User: What is the target, and where does the binder sit?

Expert: The target is a DUF7344 domain-containing protein from Halobacteriales. Its largely helical site includes an acidic stretch (Asp27, Asp30, Asp31) beside His33, a hydrophobic patch (Val58, Ile61, Thr62, Val73), and a helix bearing Arg76 and Trp80. All structures here, and all gains, losses and ties, are computed rather than measured.

User: The target sequence is: MTHGVDEATVRDKRLEDAGIDSNRLGDALDDPHCQYLLQYLRDTTGSASISDCATYVVSQITDSPQEEVSDDVLRRVQTWFYHGQLPMLDEHGVVEFDPDSRTVRLADDSPV

The starting nanobody is: EVQLVESGGGLVQAGGSLRLSCVASGIILSKYTIAWYRQPPGNERDWVATIFKRSTNYADSVKGRFTVSRDNAKNTLYLQMNSLEPEDTATYYCWDQNNFIWGQGTLVTVSS

Numbering is sequential along each chain, with no antibody scheme. Each step alters the template, meaning the best design so far. What does Thr50Ala do in the binder's CDR2?

Expert: Predicted affinity holds steady, so the template stays. Alanine touches target Trp80 as threonine does, suggesting that the threonine hydroxyl is dispensable.

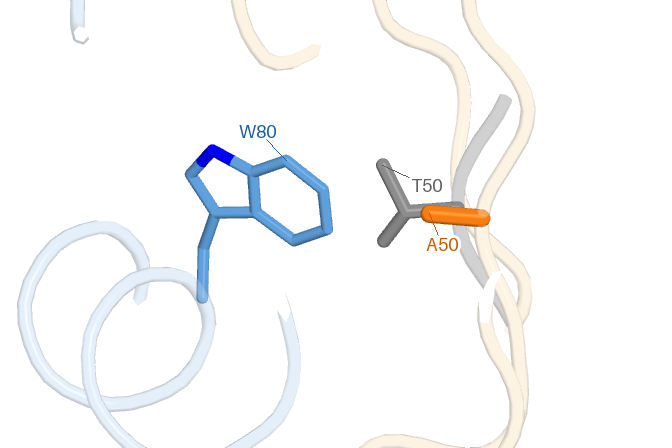
Thr50Ala beside target Trp80, with the old side chain gray, the new one orange and target residues blue. In every panel, a dashed line is a polar contact in that particular model; the text follows the consensus of the predictions, so the two can differ.

User: What about Arg54Phe with Ser55Gly, also in CDR2?

Expert: The pair is predicted to diminish binding and is dropped. Arg54 forms a salt bridge with target Asp27 and a hydrogen bond with Asn23, while Ser55 hydrogen-bonds to Asp27. Phenylalanine instead lies against target Arg24, Ala28 and Met88, and glycine makes no lasting contact. Losing the polar bonds may be the cost, but neither replacement can be blamed individually.

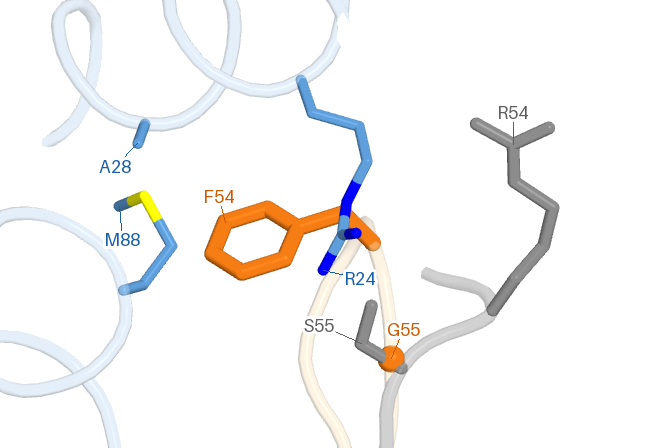
Arg54Phe and Ser55Gly near target Arg24, Ala28 and Met88, with the old binder overlaid on the new pose.

User: And Lys53Tyr in CDR2, with Trp95Tyr in CDR3?

Expert: This design is predicted to bind about as well, and the template stands. Tyr53 keeps lysine's contact with target Asp27 but, being uncharged, loses the salt bridge to Asp30. Tyr95 meets target Arg76 as tryptophan does. The salt bridge seems nonessential here.

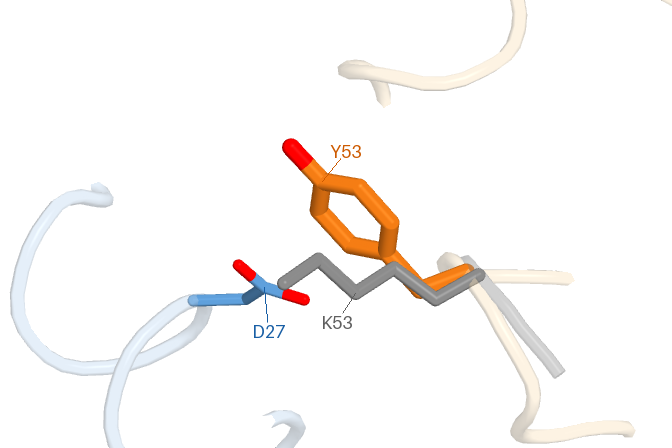
Lys53Tyr beside target Asp27, with the old binder overlaid on the new pose.

User: What happens with Phe100Leu in CDR3?

Expert: Predicted affinity is essentially unchanged, so phenylalanine stays. Its ring covers target Val58, Ile61, Thr62 and Val73, whereas leucine reaches only Thr62 and Val73. A smaller hydrophobic side chain apparently suffices.

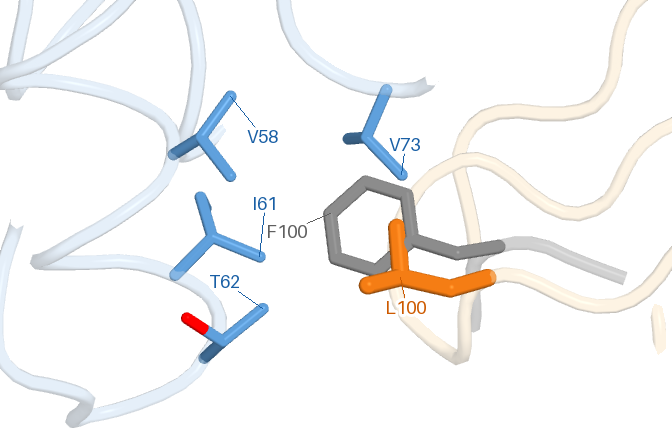
Phe100Leu near target Val58, Ile61, Thr62 and Val73.

User: How does Thr50Ile fare?

Expert: It has a neutral predicted effect and is not adopted. Isoleucine rests against target Trp80 just as threonine does, and its extra bulk finds no new partner.

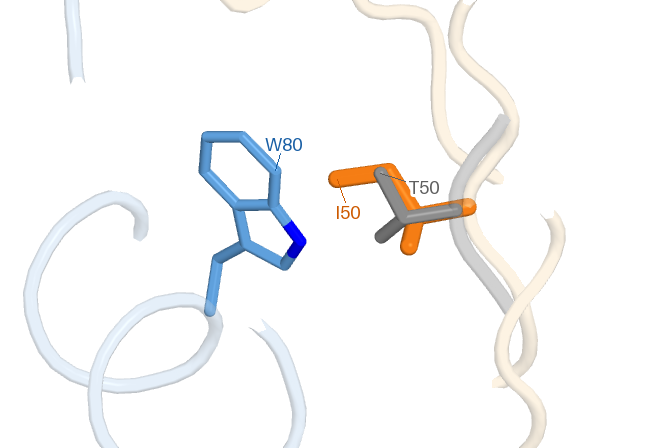
Thr50Ile beside target Trp80.

User: And Thr50Val together with Ser55Lys?

Expert: Predicted affinity falls sharply, so both are discarded. Valine preserves the contact with target Trp80, but lysine gives up serine's hydrogen bonds to target Asp27 and lies against Met88. Since position 50 tolerates alanine and isoleucine, lysine is the likelier culprit, though this step does not isolate it.

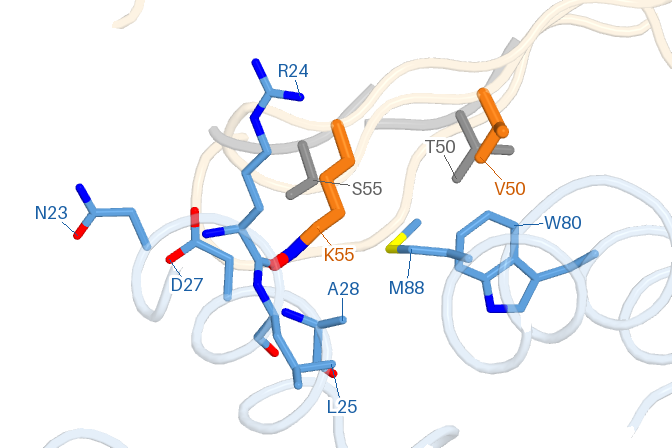
Thr50Val and Ser55Lys, with target residues including Asp27, Trp80 and Met88.

User: What does Asn98Tyr do in CDR3?

Expert: The result is expected to be a weaker binder, and the template is retained. Asparagine only grazes target Pro32, His33 and Ile61. Tyrosine settles against Pro32 and His33 and hydrogen-bonds to Asp31, so the contacts do not explain the decline.

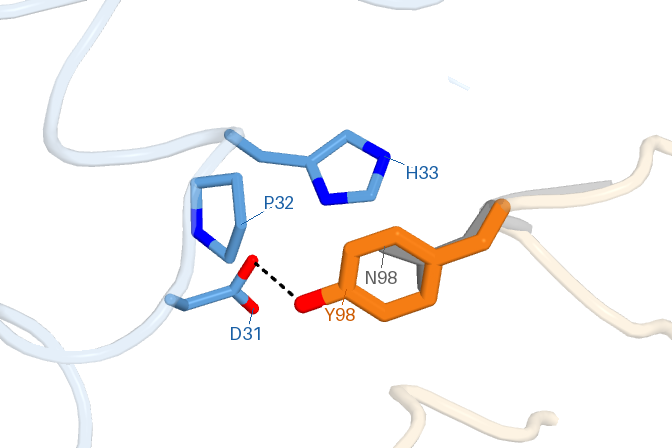
Asn98Tyr near target Asp31, Pro32 and His33.

User: And Asn98Gln at the same position?

Expert: Predicted binding stays level, as does the template. The longer amide still only brushes target Pro32, His33 and Ile61, much like asparagine.

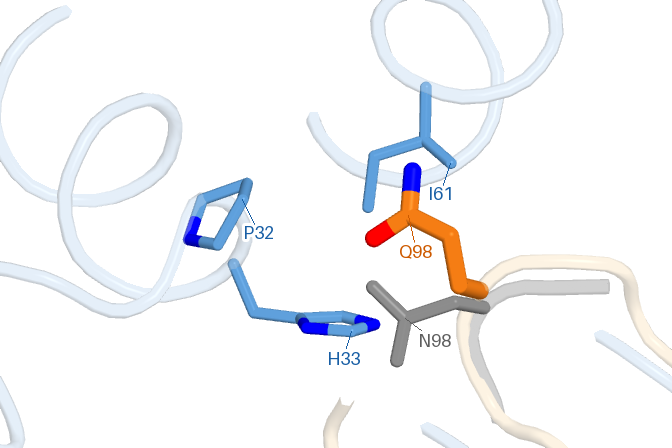
Asn98Gln near target Pro32, His33 and Ile61.

User: What about Phe52Ser in CDR2?

Expert: It is predicted to bind far worse and is set aside. Phenylalanine spans target Asp27, Asp30 and Asp31, while serine reaches only Asp27. The binder's neighboring Lys53 also loses its salt bridge to Asp30. A small polar residue may offer too little surface to seat this loop.

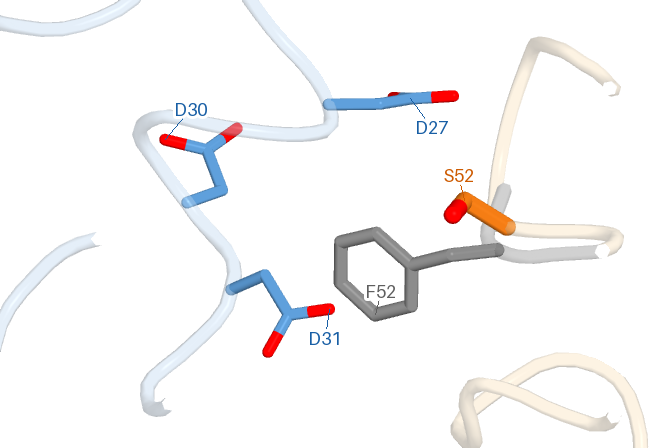
Phe52Ser near target Asp27, Asp30 and Asp31.

User: How does Gln97Trp in CDR3 turn out?

Expert: Predicted affinity falls, so glutamine remains. Tryptophan keeps the backbone hydrogen bond to target His33 and the contacts with His33, Val77 and Trp80, and adds Arg76. However, binder Trp102 loses its hydrogen bond to target Asp72, and binder Phe52 leaves Asp27. The bulky ring may disturb the surrounding fit.

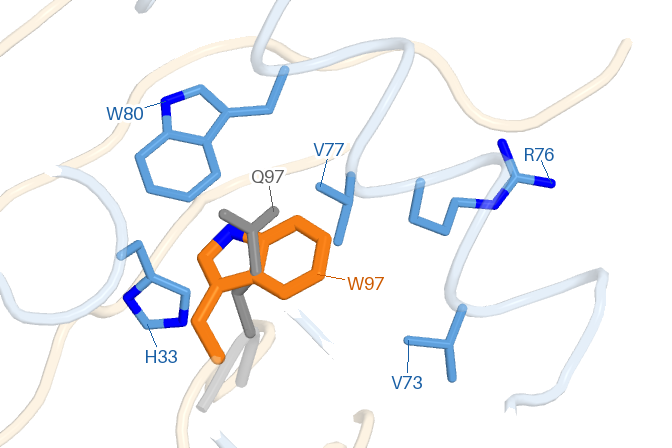
Gln97Trp among target His33, Val73, Arg76, Val77 and Trp80.

User: What does Asn57Gln do in CDR2?

Expert: It is predicted to boost binding, and this design becomes the template. Asparagine simply touches target Gly84. Glutamine, longer by a methylene, lies against target Trp80 and hydrogen-bonds to it and to the Gln85 backbone. The extra reach plausibly lets the amide find these partners, although the pose also shifts, bringing the binder's framework Trp47 against target Trp80 and Gly84.

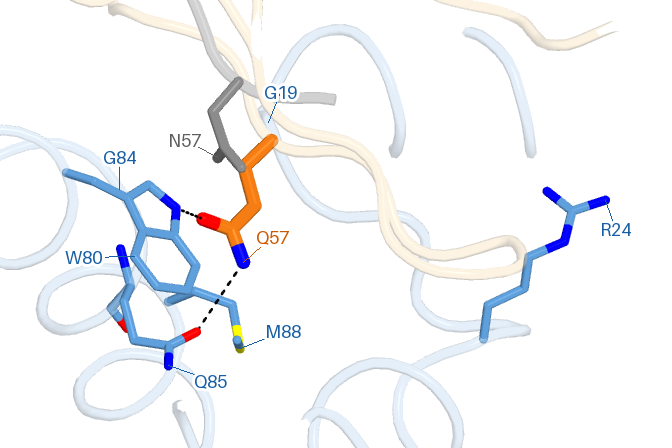
Asn57Gln, with target residues including Trp80, Gly84 and Gln85.

User: And Tyr58Val, next door on the binder?

Expert: Predicted affinity hardly moves, and the template keeps tyrosine. Neither side chain has a persistent target contact, which fits the neutral result.

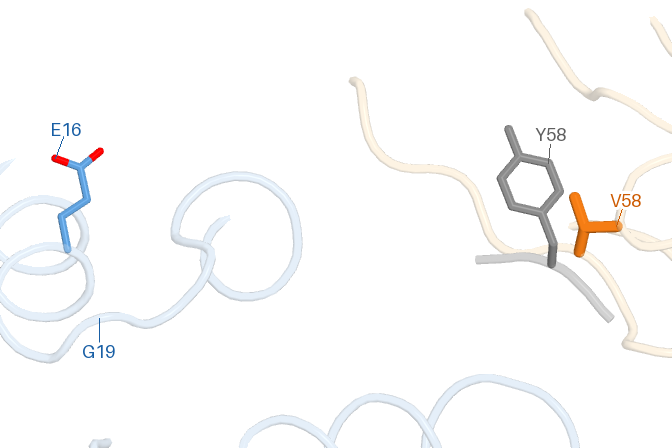
Tyr58Val, with target Glu16 and Gly19.

User: What about Thr50Ser with Gln97Ile?

Expert: This is expected to be a much weaker binder, so neither is kept. Ser50 trades threonine's packing against target Trp80 for a hydrogen bond to it. Ile97 still touches target His33 and Trp80 but lacks Gln97's backbone hydrogen bond to His33. Branching near the backbone might distort CDR3, though either replacement could be responsible.

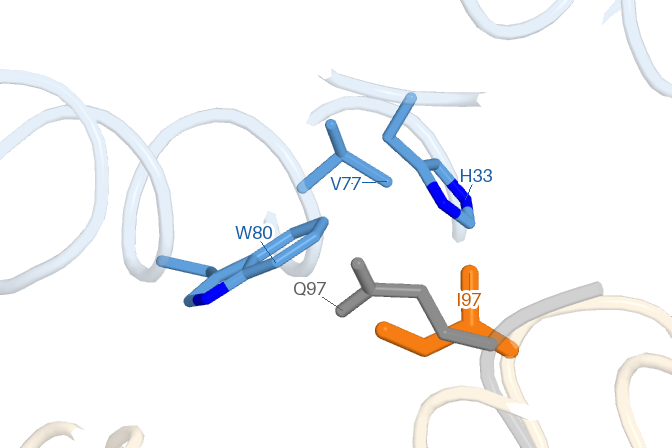
Gln97Ile near target His33, Val77 and Trp80.

User: How do Phe52Tyr and Asn98Tyr fare together?

Expert: Predicted affinity rises, and both enter the template. Tyr52 keeps phenylalanine's contacts with target Asp31 and Pro32 but leaves Asp30. Tyr98 rests against target Ile61, which asparagine only skims. Elsewhere, binder Glu44 gains a salt bridge to target Arg76, and binder Trp95 reaches Val73 and Val77. Asn98Tyr alone is unfavorable on the starting template, so its effect may depend on context, and neither replacement can take sole credit.

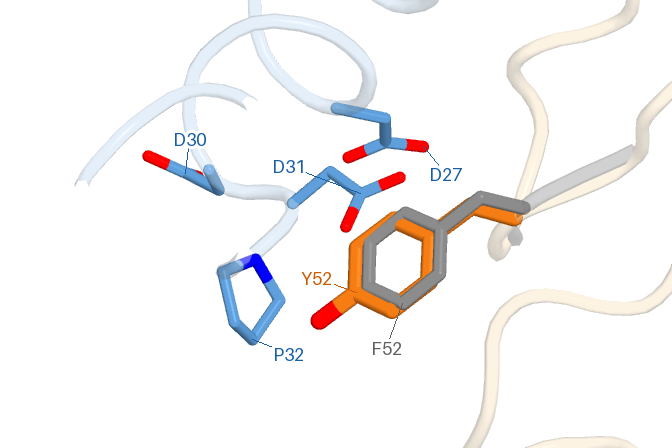
Phe52Tyr near target Asp27, Asp30, Asp31 and Pro32.

User: What happens with Phe100Tyr?

Expert: It is predicted to diminish binding greatly, so phenylalanine stays. Tyrosine retains target Val58, Thr62 and Val73, loses Ile61, and hydrogen-bonds to His33. Meanwhile, the binder's Thr33 in CDR1 loses its own bond to target His33, and the salt bridge from binder Glu44 disappears. Given that leucine is tolerated earlier, the hydroxyl may be a poor fit for this hydrophobic patch.

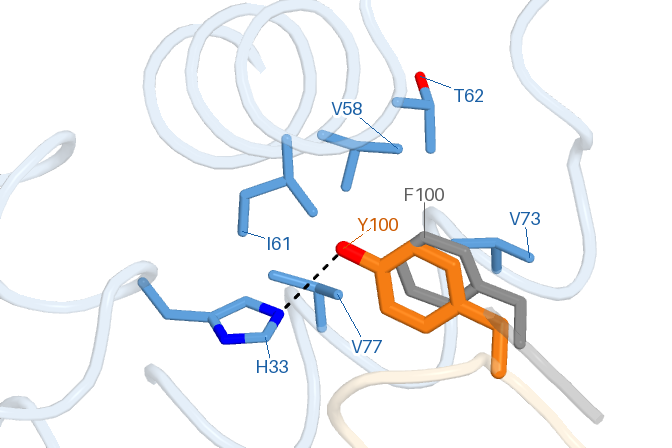
Phe100Tyr, with target residues including His33, Val58, Ile61, Thr62 and Val73.

User: And Lys53Arg with Gln57Asn?

Expert: The design is predicted to bind worse, leaving the template as it is. Where lysine only touches target Asp27, arginine forms salt bridges with Asp27 and Asp30. Asn57, however, surrenders glutamine's hydrogen bonds to target Trp80 and Gln85 and returns to Gly84. Reversing the earlier favorable replacement probably matters, although arginine's share is unknown.

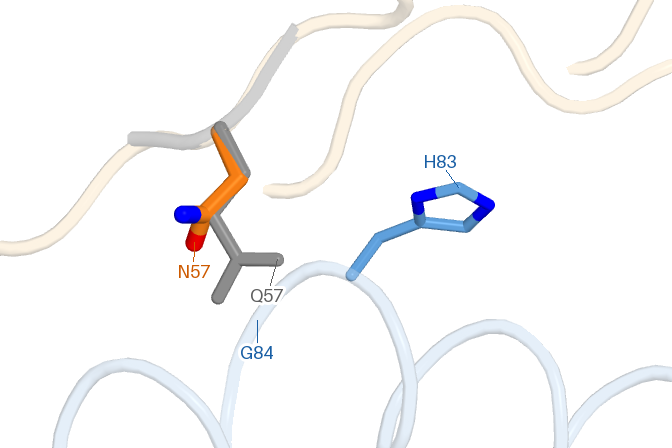
Gln57Asn near target His83 and Gly84, with the old binder overlaid on the new pose.

User: What does Arg54Lys do?

Expert: Predicted affinity is about the same, and arginine is retained. Lysine loses the salt bridge to target Asp27 and the packing against Asn23 and Asp27, but preserves the backbone hydrogen bonds to Arg24 and Asp27. The main chain may matter more here than the side chain.

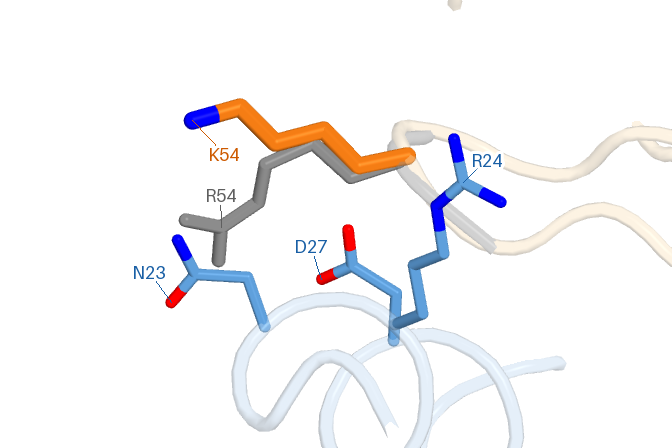
Arg54Lys near target Asn23, Arg24 and Asp27.

User: What about Ser55Thr?

Expert: Predicted affinity falls steeply, so serine stays. In this template, serine touches target Asp27 and Ala28, while threonine leaves Ala28 and gains hydrogen bonds to Asp27. Elsewhere, binder Thr33 loses target His33, and binder Tyr52 loses Pro32. The added methyl may reposition the loop, but the local contacts do not account for so large a drop.

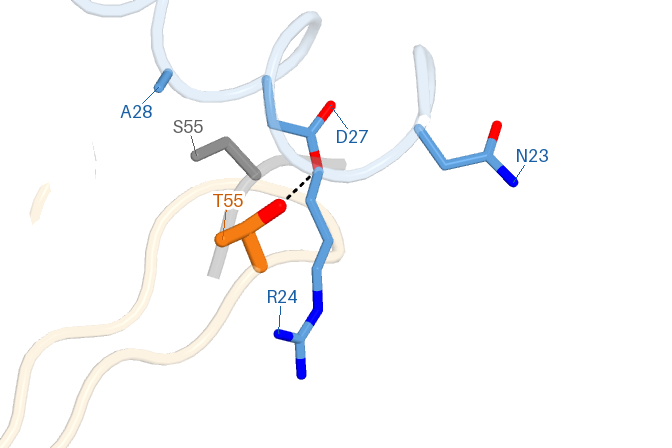
Ser55Thr near target Asn23, Arg24, Asp27 and Ala28.

User: And Tyr52Val?

Expert: This design is predicted to bind better and becomes the template. Tyrosine touches target Asp31 and Pro32, whereas valine touches Asp27 and Asp31, and binder Lys53 regains its salt bridge to Asp30. Considering serine's poor result, valine may supply enough nonpolar surface while letting the loop settle against the acidic stretch.

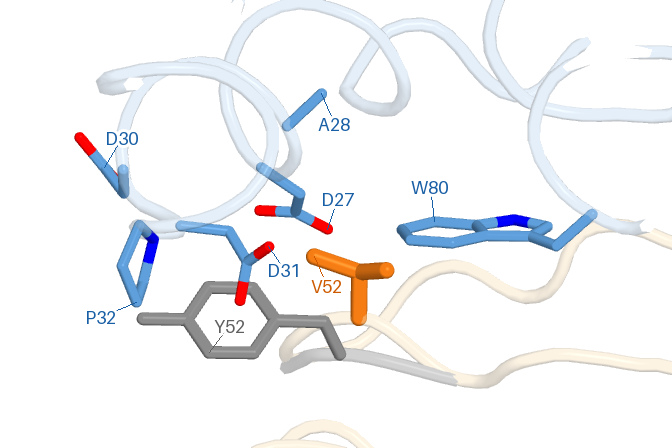
Tyr52Val, with target residues including Asp27, Asp30, Asp31 and Pro32.

User: Which design is best overall?

Expert: The one just described, which differs from the start by Phe52Val, Asn57Gln and Asn98Tyr. It is expected to be a far stronger binder than the starting nanobody, and its interface is modelled with confidence.

Its sequence is: EVQLVESGGGLVQAGGSLRLSCVASGIILSKYTIAWYRQPPGNERDWVATIVKRSTQYADSVKGRFTVSRDNAKNTLYLQMNSLEPEDTATYYCWDQYNFIWGQGTLVTVSS

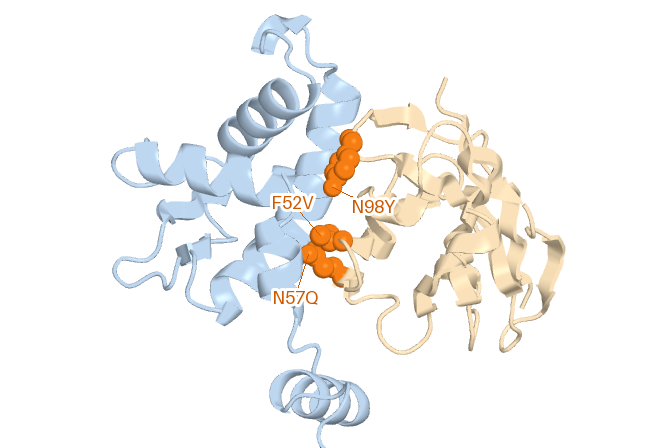
The whole final complex, with the target pale blue, the binder pale orange and side chains that differ from the start as orange spheres.

User: What does this target want from a binder?

Expert: Along the target's acidic stretch, the predictions favor a compact hydrophobic valine at binder position 52 and serine at 55. Lys53 and Arg54 also meet this stretch, but their salt bridges appear expendable. Near target Trp80 and Gln85, the predictions favor glutamine's long amide at binder position 57, while position 50 accepts alanine, threonine or isoleucine.

In CDR3, they favor glutamine at 97, by target His33 and Trp80, and a nonpolar phenylalanine or leucine at 100, on the hydrophobic patch. Tyrosine at 98 appears to suit only some contexts. The modelled interface also rests on binder Thr33 at target Asp31, Trp47 at Trp80, and Tyr37, Glu44, Trp95 and Trp102 around Arg76, most of which are never varied.

The predictions disfavor serine at binder position 52, threonine at 55, tryptophan at 97 and tyrosine at 100. Glycine or lysine at 55 and isoleucine at 97 are also suspect, though seen only alongside other replacements. An added hydrogen bond does not by itself raise predicted affinity, so each replacement is best judged with its effect on the rest of the interface.